User: The target is a bacterial glutathione-dependent formaldehyde-activating enzyme.

Target sequence: MVDGSCLCGKVRYQVEINPDNVLNCHCKFCRKAHGADYATMAIVDSSTLILNDESSCLKEHQSGAGGYRAFCSECGTRLMNYSPDRTSFFCVTLSTVDTPLDLKPAAHINVESKAGWCAPYEGIPQFSAFPEGL

Starting minibinder sequence: VSFDDIIEKLEKLLEKFANNPKIKKAIEKFIKFYKSVEEYFKKYPEPERPSEKPLEDVYRALQKFSENGEDFEKFIRKMKIYMFQFI

Backbone model:
Amino acid sequence: MVDGSCLCGKVRYQVEINPDNVLNCHCKFCRKAHGADYATMAIVDSSTLILNDESSCLKEHQSGAGGYRAFCSECGTRLMNYSPDRTSFFCVTLSTVDTPLDLKPAAHINVESKAGWCAPYEGIPQFSAFPEGL
Amino acid sequence: VSFDDIIEKLEKLLEKFANNPKIKKAIEKFIKFYKSVEEYFKKYPEPERPSEKPLEDVYRALQKFSENGEDFEKFIRKMKIYMFQFI
């Protein structure tokens, strides 16, 4: 179990992270949603998620093929992405985890959509869109 | 290839692996996911991402796993990444 939080601390969570399910996503949605060159996302089992949001600051934006991107309305931190049913696919933004982690993301994905100035760091596989050999 | 084709393939795999709780649970989540995406596309027929090509890629992956039956952990990881394309 790891602990995570938004910038202002009003939204907090606990979740189990498997290092093999951590990816650097370079798609346009991740870049725009996070205001970043790419987003490091951990695919998690939503049944392990414990959410604390006493101030009701966690809000959702629906985009793409109907998935949700959840963020703190007070500080803007993008914490979670999940499927339209909110449970069958779930990921958390790794950079919002507070627990020290010694892990290496498994791959860069969607590099065909990467920012033009971005050179994805070496040492892990890169996939244009789909990980055909992963 | 349609969402129904994907769901039918997954349901056959679910039956094949009914005695393996880890595999069964993973396939049940895939079925739930694709049903939820299908319902979204029924409301919004012109989604931002093309539904046809991702479905063809998913179907090919399911067919390959069905035929080879190998490398379950690799198959599951690939399927999770395909789901990411619909988010």

Model: Every structure and effect described here comes from computational prediction, not from measurement.

User: Consider replacing the binder's Phe33 with Tyr and Gln85 with Ile. Does that raise, lower or preserve binding relative to the starting design, our first reference?

Model: It is predicted to lower it. In the reference, Phe33 in helix 2 rests against the target's Ser83 and Phe89, while Gln85 in helix 4 hydrogen-bonds to the target's Asn110 and Ala129 backbone. Isoleucine's side chain cannot make those bonds, but the variant has no reliable placement, so either replacement could be responsible.

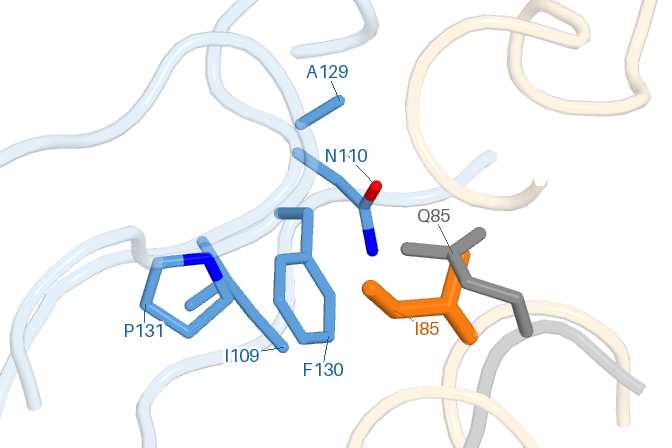
Gln85 to Ile near the target's Asn110, Ala129 and Phe130, with the old side chain gray, the new one orange and target residues blue. Throughout, dashed lines are the polar contacts of just the one model drawn; the text follows the consensus of the predictions, so the two can differ.

User: Does the Ser36 to Leu variant represent an improvement in binding?

Model: No, predicted binding is neither better nor worse. Ser36 in helix 2 only grazes the target's Pro84 and Asp85, and leucine finds no lasting contact. The binder's Met83 newly meets the target's Ser88, without evident benefit.

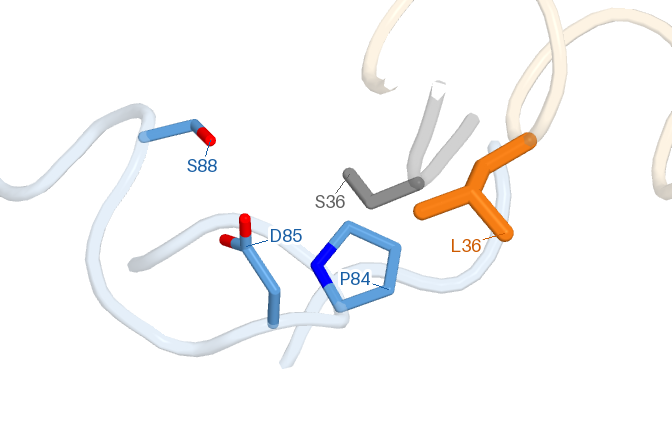
Ser36 to Leu, with the target's Pro84, Asp85 and Ser88.

User: Could Lys32 to Tyr with Met83 to Trp weaken the interaction?

Model: Yes, it likely weakens it, and the modelled pose becomes uncertain. Lys32 lies against the target's Asp85 and hydrogen-bonds to its Thr87, while Met83 touches its Phe89. Rigid rings may fit poorly where these flexible chains sit.

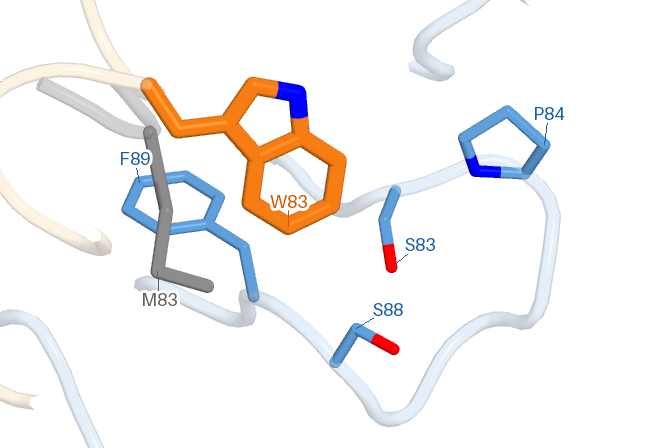
Met83 to Trp, with the target's Ser88 and Phe89.

User: If we make Arg49 to Asn, Met83 to Val and Phe86 to Tyr, do we lose affinity?

Model: Yes, predicted affinity falls. In the reference, Arg49 reaches from a loop to the target's Phe29, Met83 meets its Phe89, and Phe86 brushes its Ala65. The shorter asparagine and valine might not span those gaps, but there is no dependable pose to check.

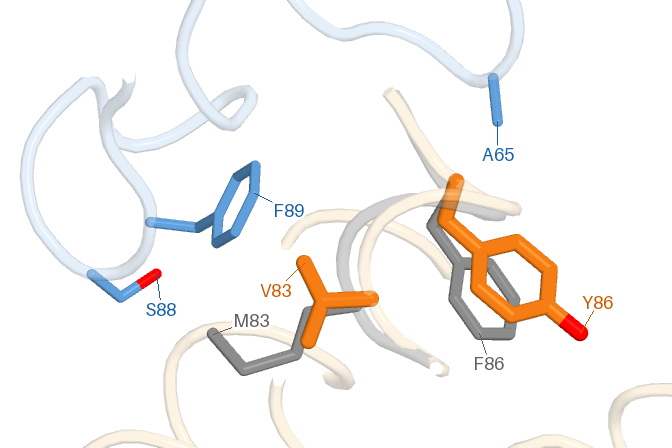
Phe86 to Tyr and Met83 to Val, with the target's Ala65, Ser88 and Phe89.

User: Consider Lys29 to Arg with Lys32 to Phe. Does binding rise, fall or hold?

Model: It is predicted to fall, with no clear docking position. Lys29 forms a salt bridge with the target's Asp45, which arginine could in principle keep. Phenylalanine cannot reproduce Lys32's hydrogen bond to the target's Thr87, making it a plausible but unproven cause.

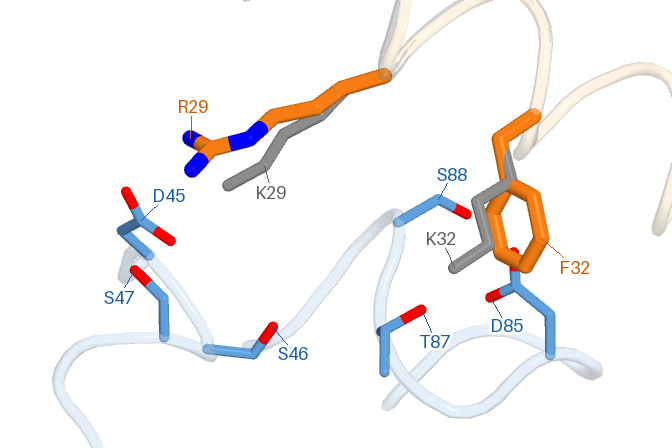
Lys29 to Arg and Lys32 to Phe, overlaid on the reference pose near the target's Asp45, Asp85 and Thr87.

User: Is Lys25 to Asn with Phe33 to Asn an improvement?

Model: No, a predicted regression, and the binder's placement is unresolved. Lys25 has no persistent target contact to lose. I suspect position 33, where a small polar amide would replace the ring lying against the target's Ser83 and Phe89.

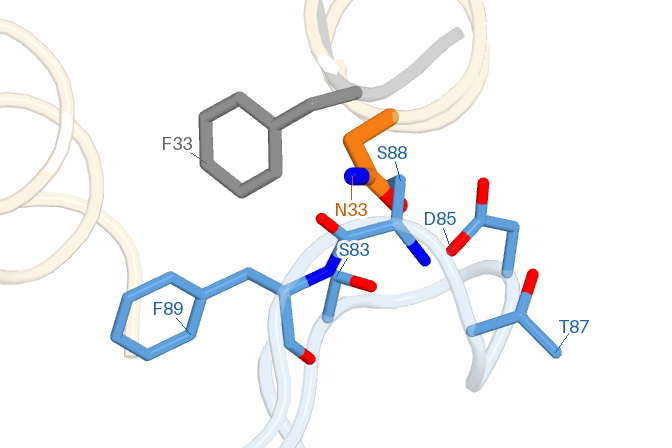
Phe33 to Asn, overlaid on the reference pose near the target's Ser83 and Phe89.

User: Could Arg49 to Phe with Tyr82 to Phe weaken the interaction?

Model: Unlikely; it should stay similar. The binder's loop residue 49 trades the target's Phe29 for its Ala65. In helix 4, the ring at 82 still meets the target's Phe130, suggesting that the tyrosine hydroxyl is dispensable.

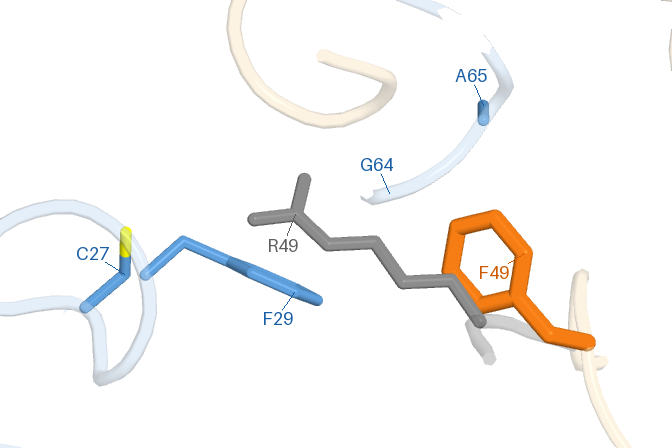
Arg49 to Phe, with the target's Phe29, Gly64 and Ala65.

User: If the binder takes Tyr82 to Ser, Met83 to Asn and Phe86 to Lys, do we lose affinity?

Model: Yes, predicted affinity falls sharply, and no trustworthy pose emerges. These helix 4 residues originally touch the target's Phe130, Phe89 and, lightly, Ala65. Making them all polar probably removes too much of the surface that covers those nonpolar groups.

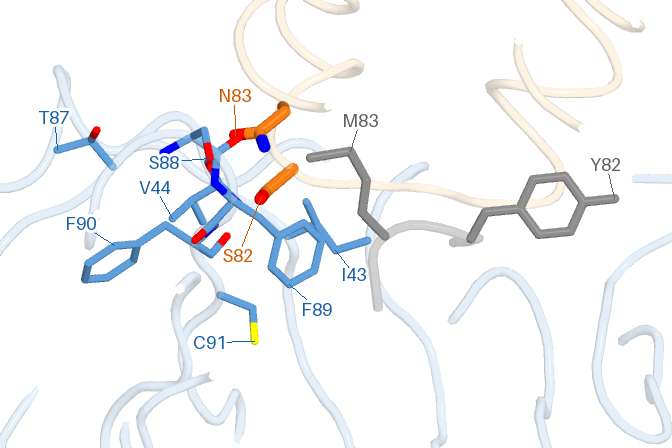
Met83 to Asn and Tyr82 to Ser, overlaid on the reference pose near the target's Ile43, Ser88 and Phe89.

User: Consider Lys78 to Pro with Phe84 to Tyr. What happens to binding?

Model: It is predicted to drop steeply, leaving the pose in doubt. Lys78 only skims the target's Pro131 and Glu132, but proline could disrupt helix 4. Phe84 sits in a pocket formed by the target's Cys25, Met41, Phe89, Cys91 and Ile109, where burying a hydroxyl could also be costly.

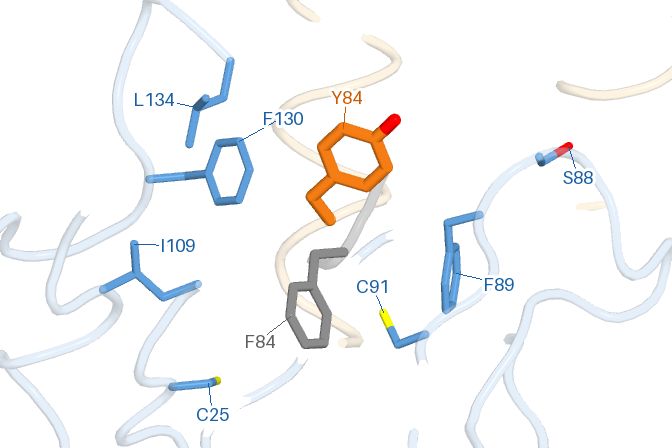
Phe84 to Tyr, with the target's Cys25, Phe89, Cys91 and Ile109.

User: Does Lys74 to Leu with Ile87 to Phe improve binding?

Model: No, the prediction is about level. Position 74 has no regular target contact either way. At the binder's C-terminus, Phe87 keeps the target's Gly67, Ser83 and Phe89, exchanges its Tyr82 for Ala65 and Pro84, and hydrogen-bonds through the backbone to its Arg69. The binder's Pro54 also reaches the target's Phe130, yet these additions bring no net gain.

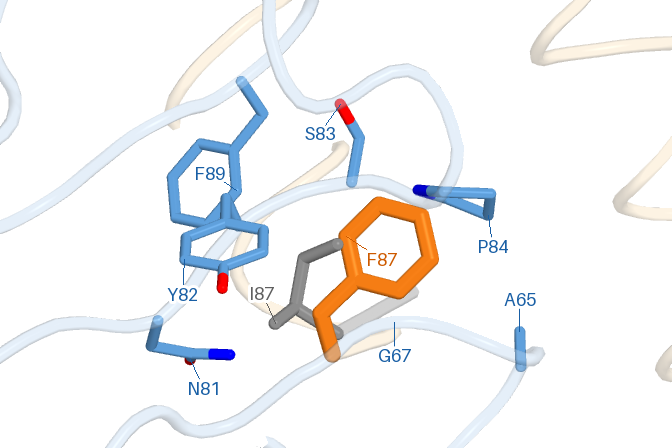
Ile87 to Phe, with the target's Ala65, Gly67, Ser83, Pro84 and Phe89.

User: Could Lys80 to Gln weaken the interaction?

Model: Unlikely; it should strengthen it, and this variant becomes the reference. Both side chains lie against the target's Ile43, so a neutral amide may suit that nonpolar neighbor better than a positive charge. Pro54 gains contact with the target's Phe130, though that also happens in the previous variant without benefit.

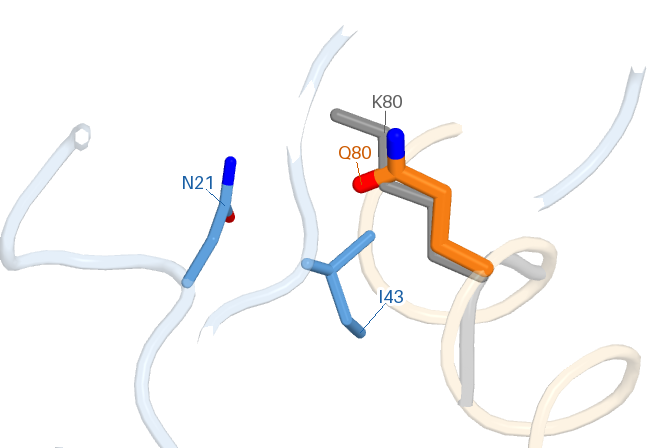
Lys80 to Gln, with the target's Asn21 and Ile43.

User: If we add Pro54 to Leu and Ile87 to Val, do we lose affinity?

Model: No, we are predicted to gain it, and both replacements join the reference. Leu54 in helix 3 keeps the contact with the target's Phe130, perhaps covering the ring better. The smaller Val87 retains the target's Ser83 and Phe89, leaves its Gly67, Asn81 and Tyr82, and adds a backbone hydrogen bond to its Ser63. Contacts along helix 2 shift too, so neither replacement can claim the gain alone.

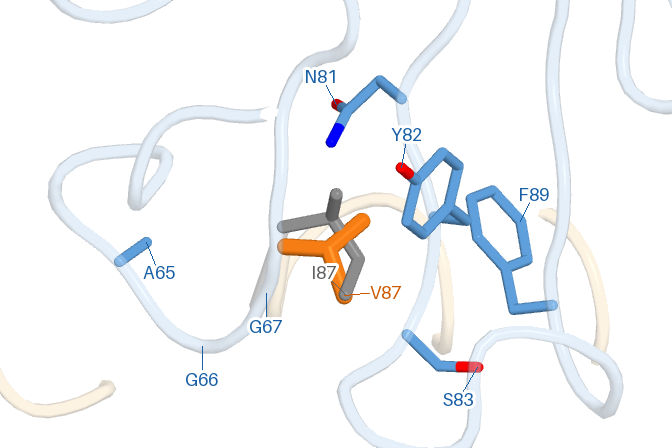
Ile87 to Val, with the target's Gly67, Asn81, Tyr82, Ser83 and Phe89.

User: Consider Leu54 to Met. Does it raise, lower or preserve binding?

Model: It greatly lowers predicted binding. Both residues touch the target's Phe130, so the contacts do not explain the drop. Possibly the long, flexible methionine sits less well there than compact leucine or proline.

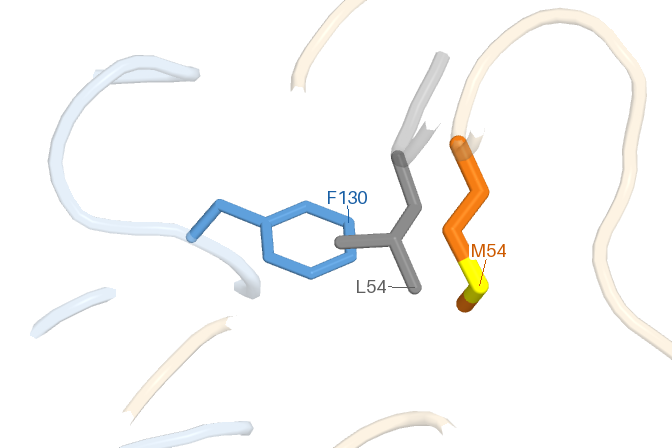
Leu54 to Met, with the target's Phe130.

User: Is Ile27 to Leu with Val37 to Ile and Pro47 to Glu an improvement?

Model: Yes, a predicted improvement, and all three enter the reference. Position 27 makes no sustained target contact, and Glu47 gives up proline's contact with the target's Ala65. The longer Ile37 reaches that alanine while keeping the target's Pro84. The binder's Tyr40 also regains Ala65, and its Phe86 forms a backbone-to-backbone hydrogen bond with it. A closer fit around this target loop may outweigh the losses, which include Lys32's salt bridge to the target's Asp85.

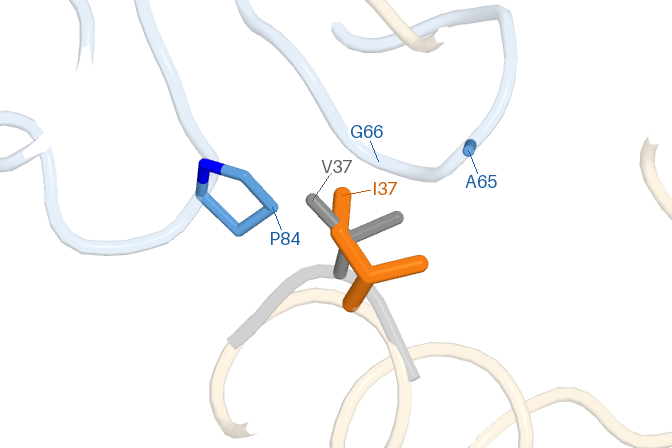
Val37 to Ile, with the target's Ala65, Gly66 and Pro84.

User: Could Arg77 to Pro with Gln85 to Leu weaken the interaction?

Model: Yes, it likely does. Leu85 leans on the target's Phe130, as the binder's Lys78 and Ile81 now do, but glutamine's hydrogen bonds to the target's Asn110 and Ala129 disappear. Pro77 loses arginine's faint contact with the target's Asp20 and Asn21 and may distort helix 4. Either change could explain the decline.

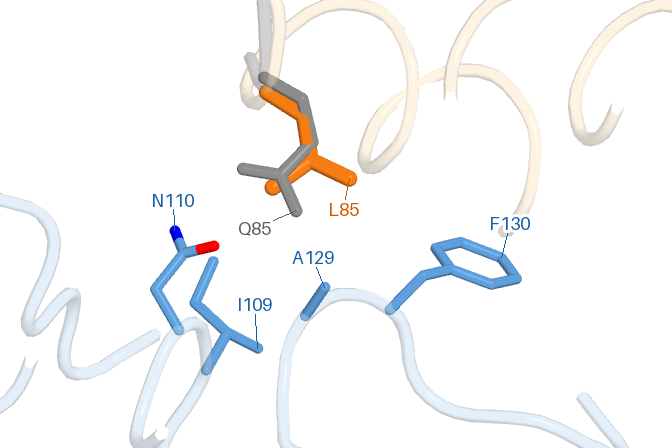
Gln85 to Leu, with the target's Asn110, Ala129 and Phe130.

User: If we make Ile37 to Phe, Phe84 to Tyr and Phe86 to Leu, do we lose affinity?

Model: Yes, computed affinity falls a long way. Phe37 swaps the target's Ala65 for its Gly66, and Leu86 loses the backbone hydrogen bond to that alanine. Tyr84 still occupies the pocket, adding the target's Cys91, but brings a hydroxyl into nonpolar surroundings. Both Tyr84 variants fare badly, although neither isolates that replacement.

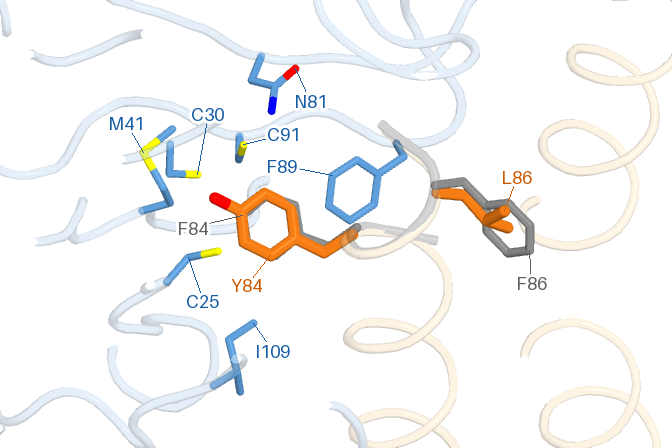
Phe84 to Tyr and Phe86 to Leu, with the target's Cys25, Met41, Phe89, Cys91 and Ile109.

User: Consider Phe33 to Met, Tyr40 to Trp and Ile81 to Arg. Does binding rise, fall or hold?

Model: It is predicted to fall heavily. Met33 loses the target's Phe89, while Trp40 keeps tyrosine's partners and adds the target's Ser63. Arg81 hydrogen-bonds to the target's Asn21 and Asp20 backbone, but puts a charge by its Leu23, Phe130 and Leu134, where isoleucine touches Leu23 and Pro131. The new bonds apparently cannot compensate for a poorer nonpolar fit.

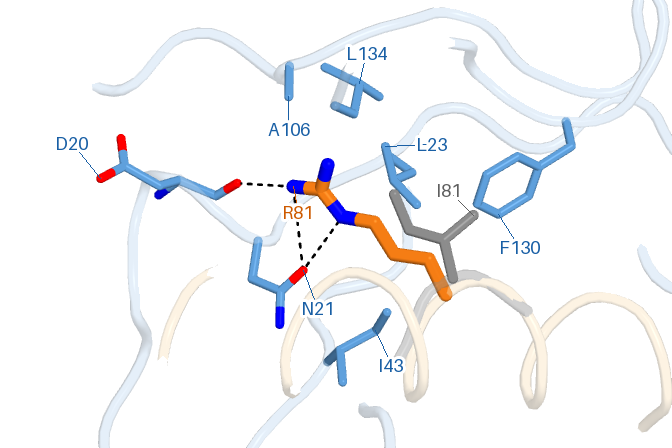
Ile81 to Arg, with the target's Asp20, Asn21, Leu23, Phe130 and Leu134.

User: Does Pro50 to Phe with Gln80 to Glu and Phe84 to Lys improve binding?

Model: No, a predicted regression. Phe50 loses proline's slight contact with the target's Ala65, and Glu80 stays against its Ile43, now carrying a charge. Lys84 hydrogen-bonds to the target's Asn81, but leaves its Cys25, Met41 and Ile109 and approaches its positively charged Arg69. Lost pocket contacts and repulsion are plausible causes.

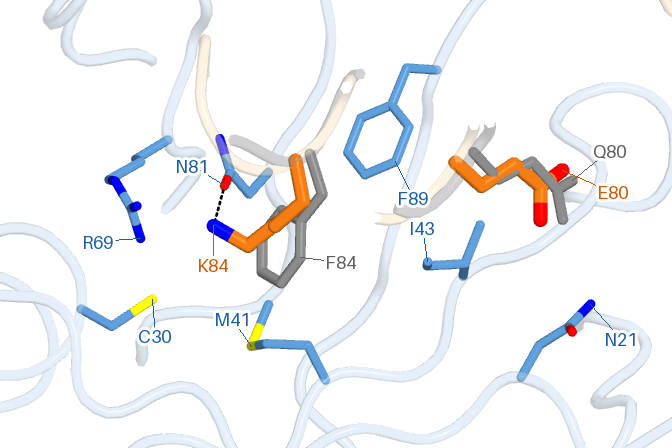
Phe84 to Lys and Gln80 to Glu, with the target's Met41, Ile43, Arg69, Asn81 and Phe89.

User: Which design is best overall, and what does this target want?

Model: The best carries Ile27 to Leu, Val37 to Ile, Pro47 to Glu, Pro54 to Leu, Lys80 to Gln and Ile87 to Val. It is predicted to bind far better than the start, with a confidently modelled interface.

Final sequence: VSFDDIIEKLEKLLEKFANNPKIKKALEKFIKFYKSIEEYFKKYPEEERPSEKLLEDVYRALQKFSENGEDFEKFIRKMQIYMFQFV

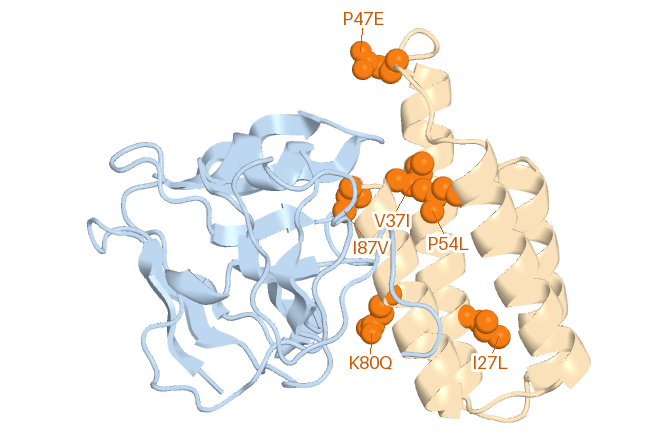
The final complex, with the target pale blue, the binder pale orange and side chains that differ from the start as orange spheres.

The predictions favor a largely nonpolar helix 4, with Phe84 in the target's Cys25, Met41, Phe89 and Ile109 pocket. Around it, the binder's Ile81, a ring at 82 and Met83 cover the target's Leu23, Phe130 and Phe89, respectively. Neutral Gln80 suits the target's Ile43, and Gln85 supplies hydrogen bonds to its Asn110 and Ala129.

In helix 2, they favor keeping Lys32 by the target's Asp85 and Thr87, and Phe33 against its Phe89. The binder's Ile37, Tyr40 and Phe86 gather around the target's Ala65, with a small Val87 nearby. Leucine is strongly preferred to methionine at 54, although Leu54 is not among the final model's main contacts.

They disfavor polar or charged groups at binder positions 81 and 84, aromatic rings at 32, prolines within helix 4, and losing Phe33, Met83 or Gln85. These warnings rest on combined replacements, so each is tentative. Extra contacts alone are no guarantee of better predicted binding.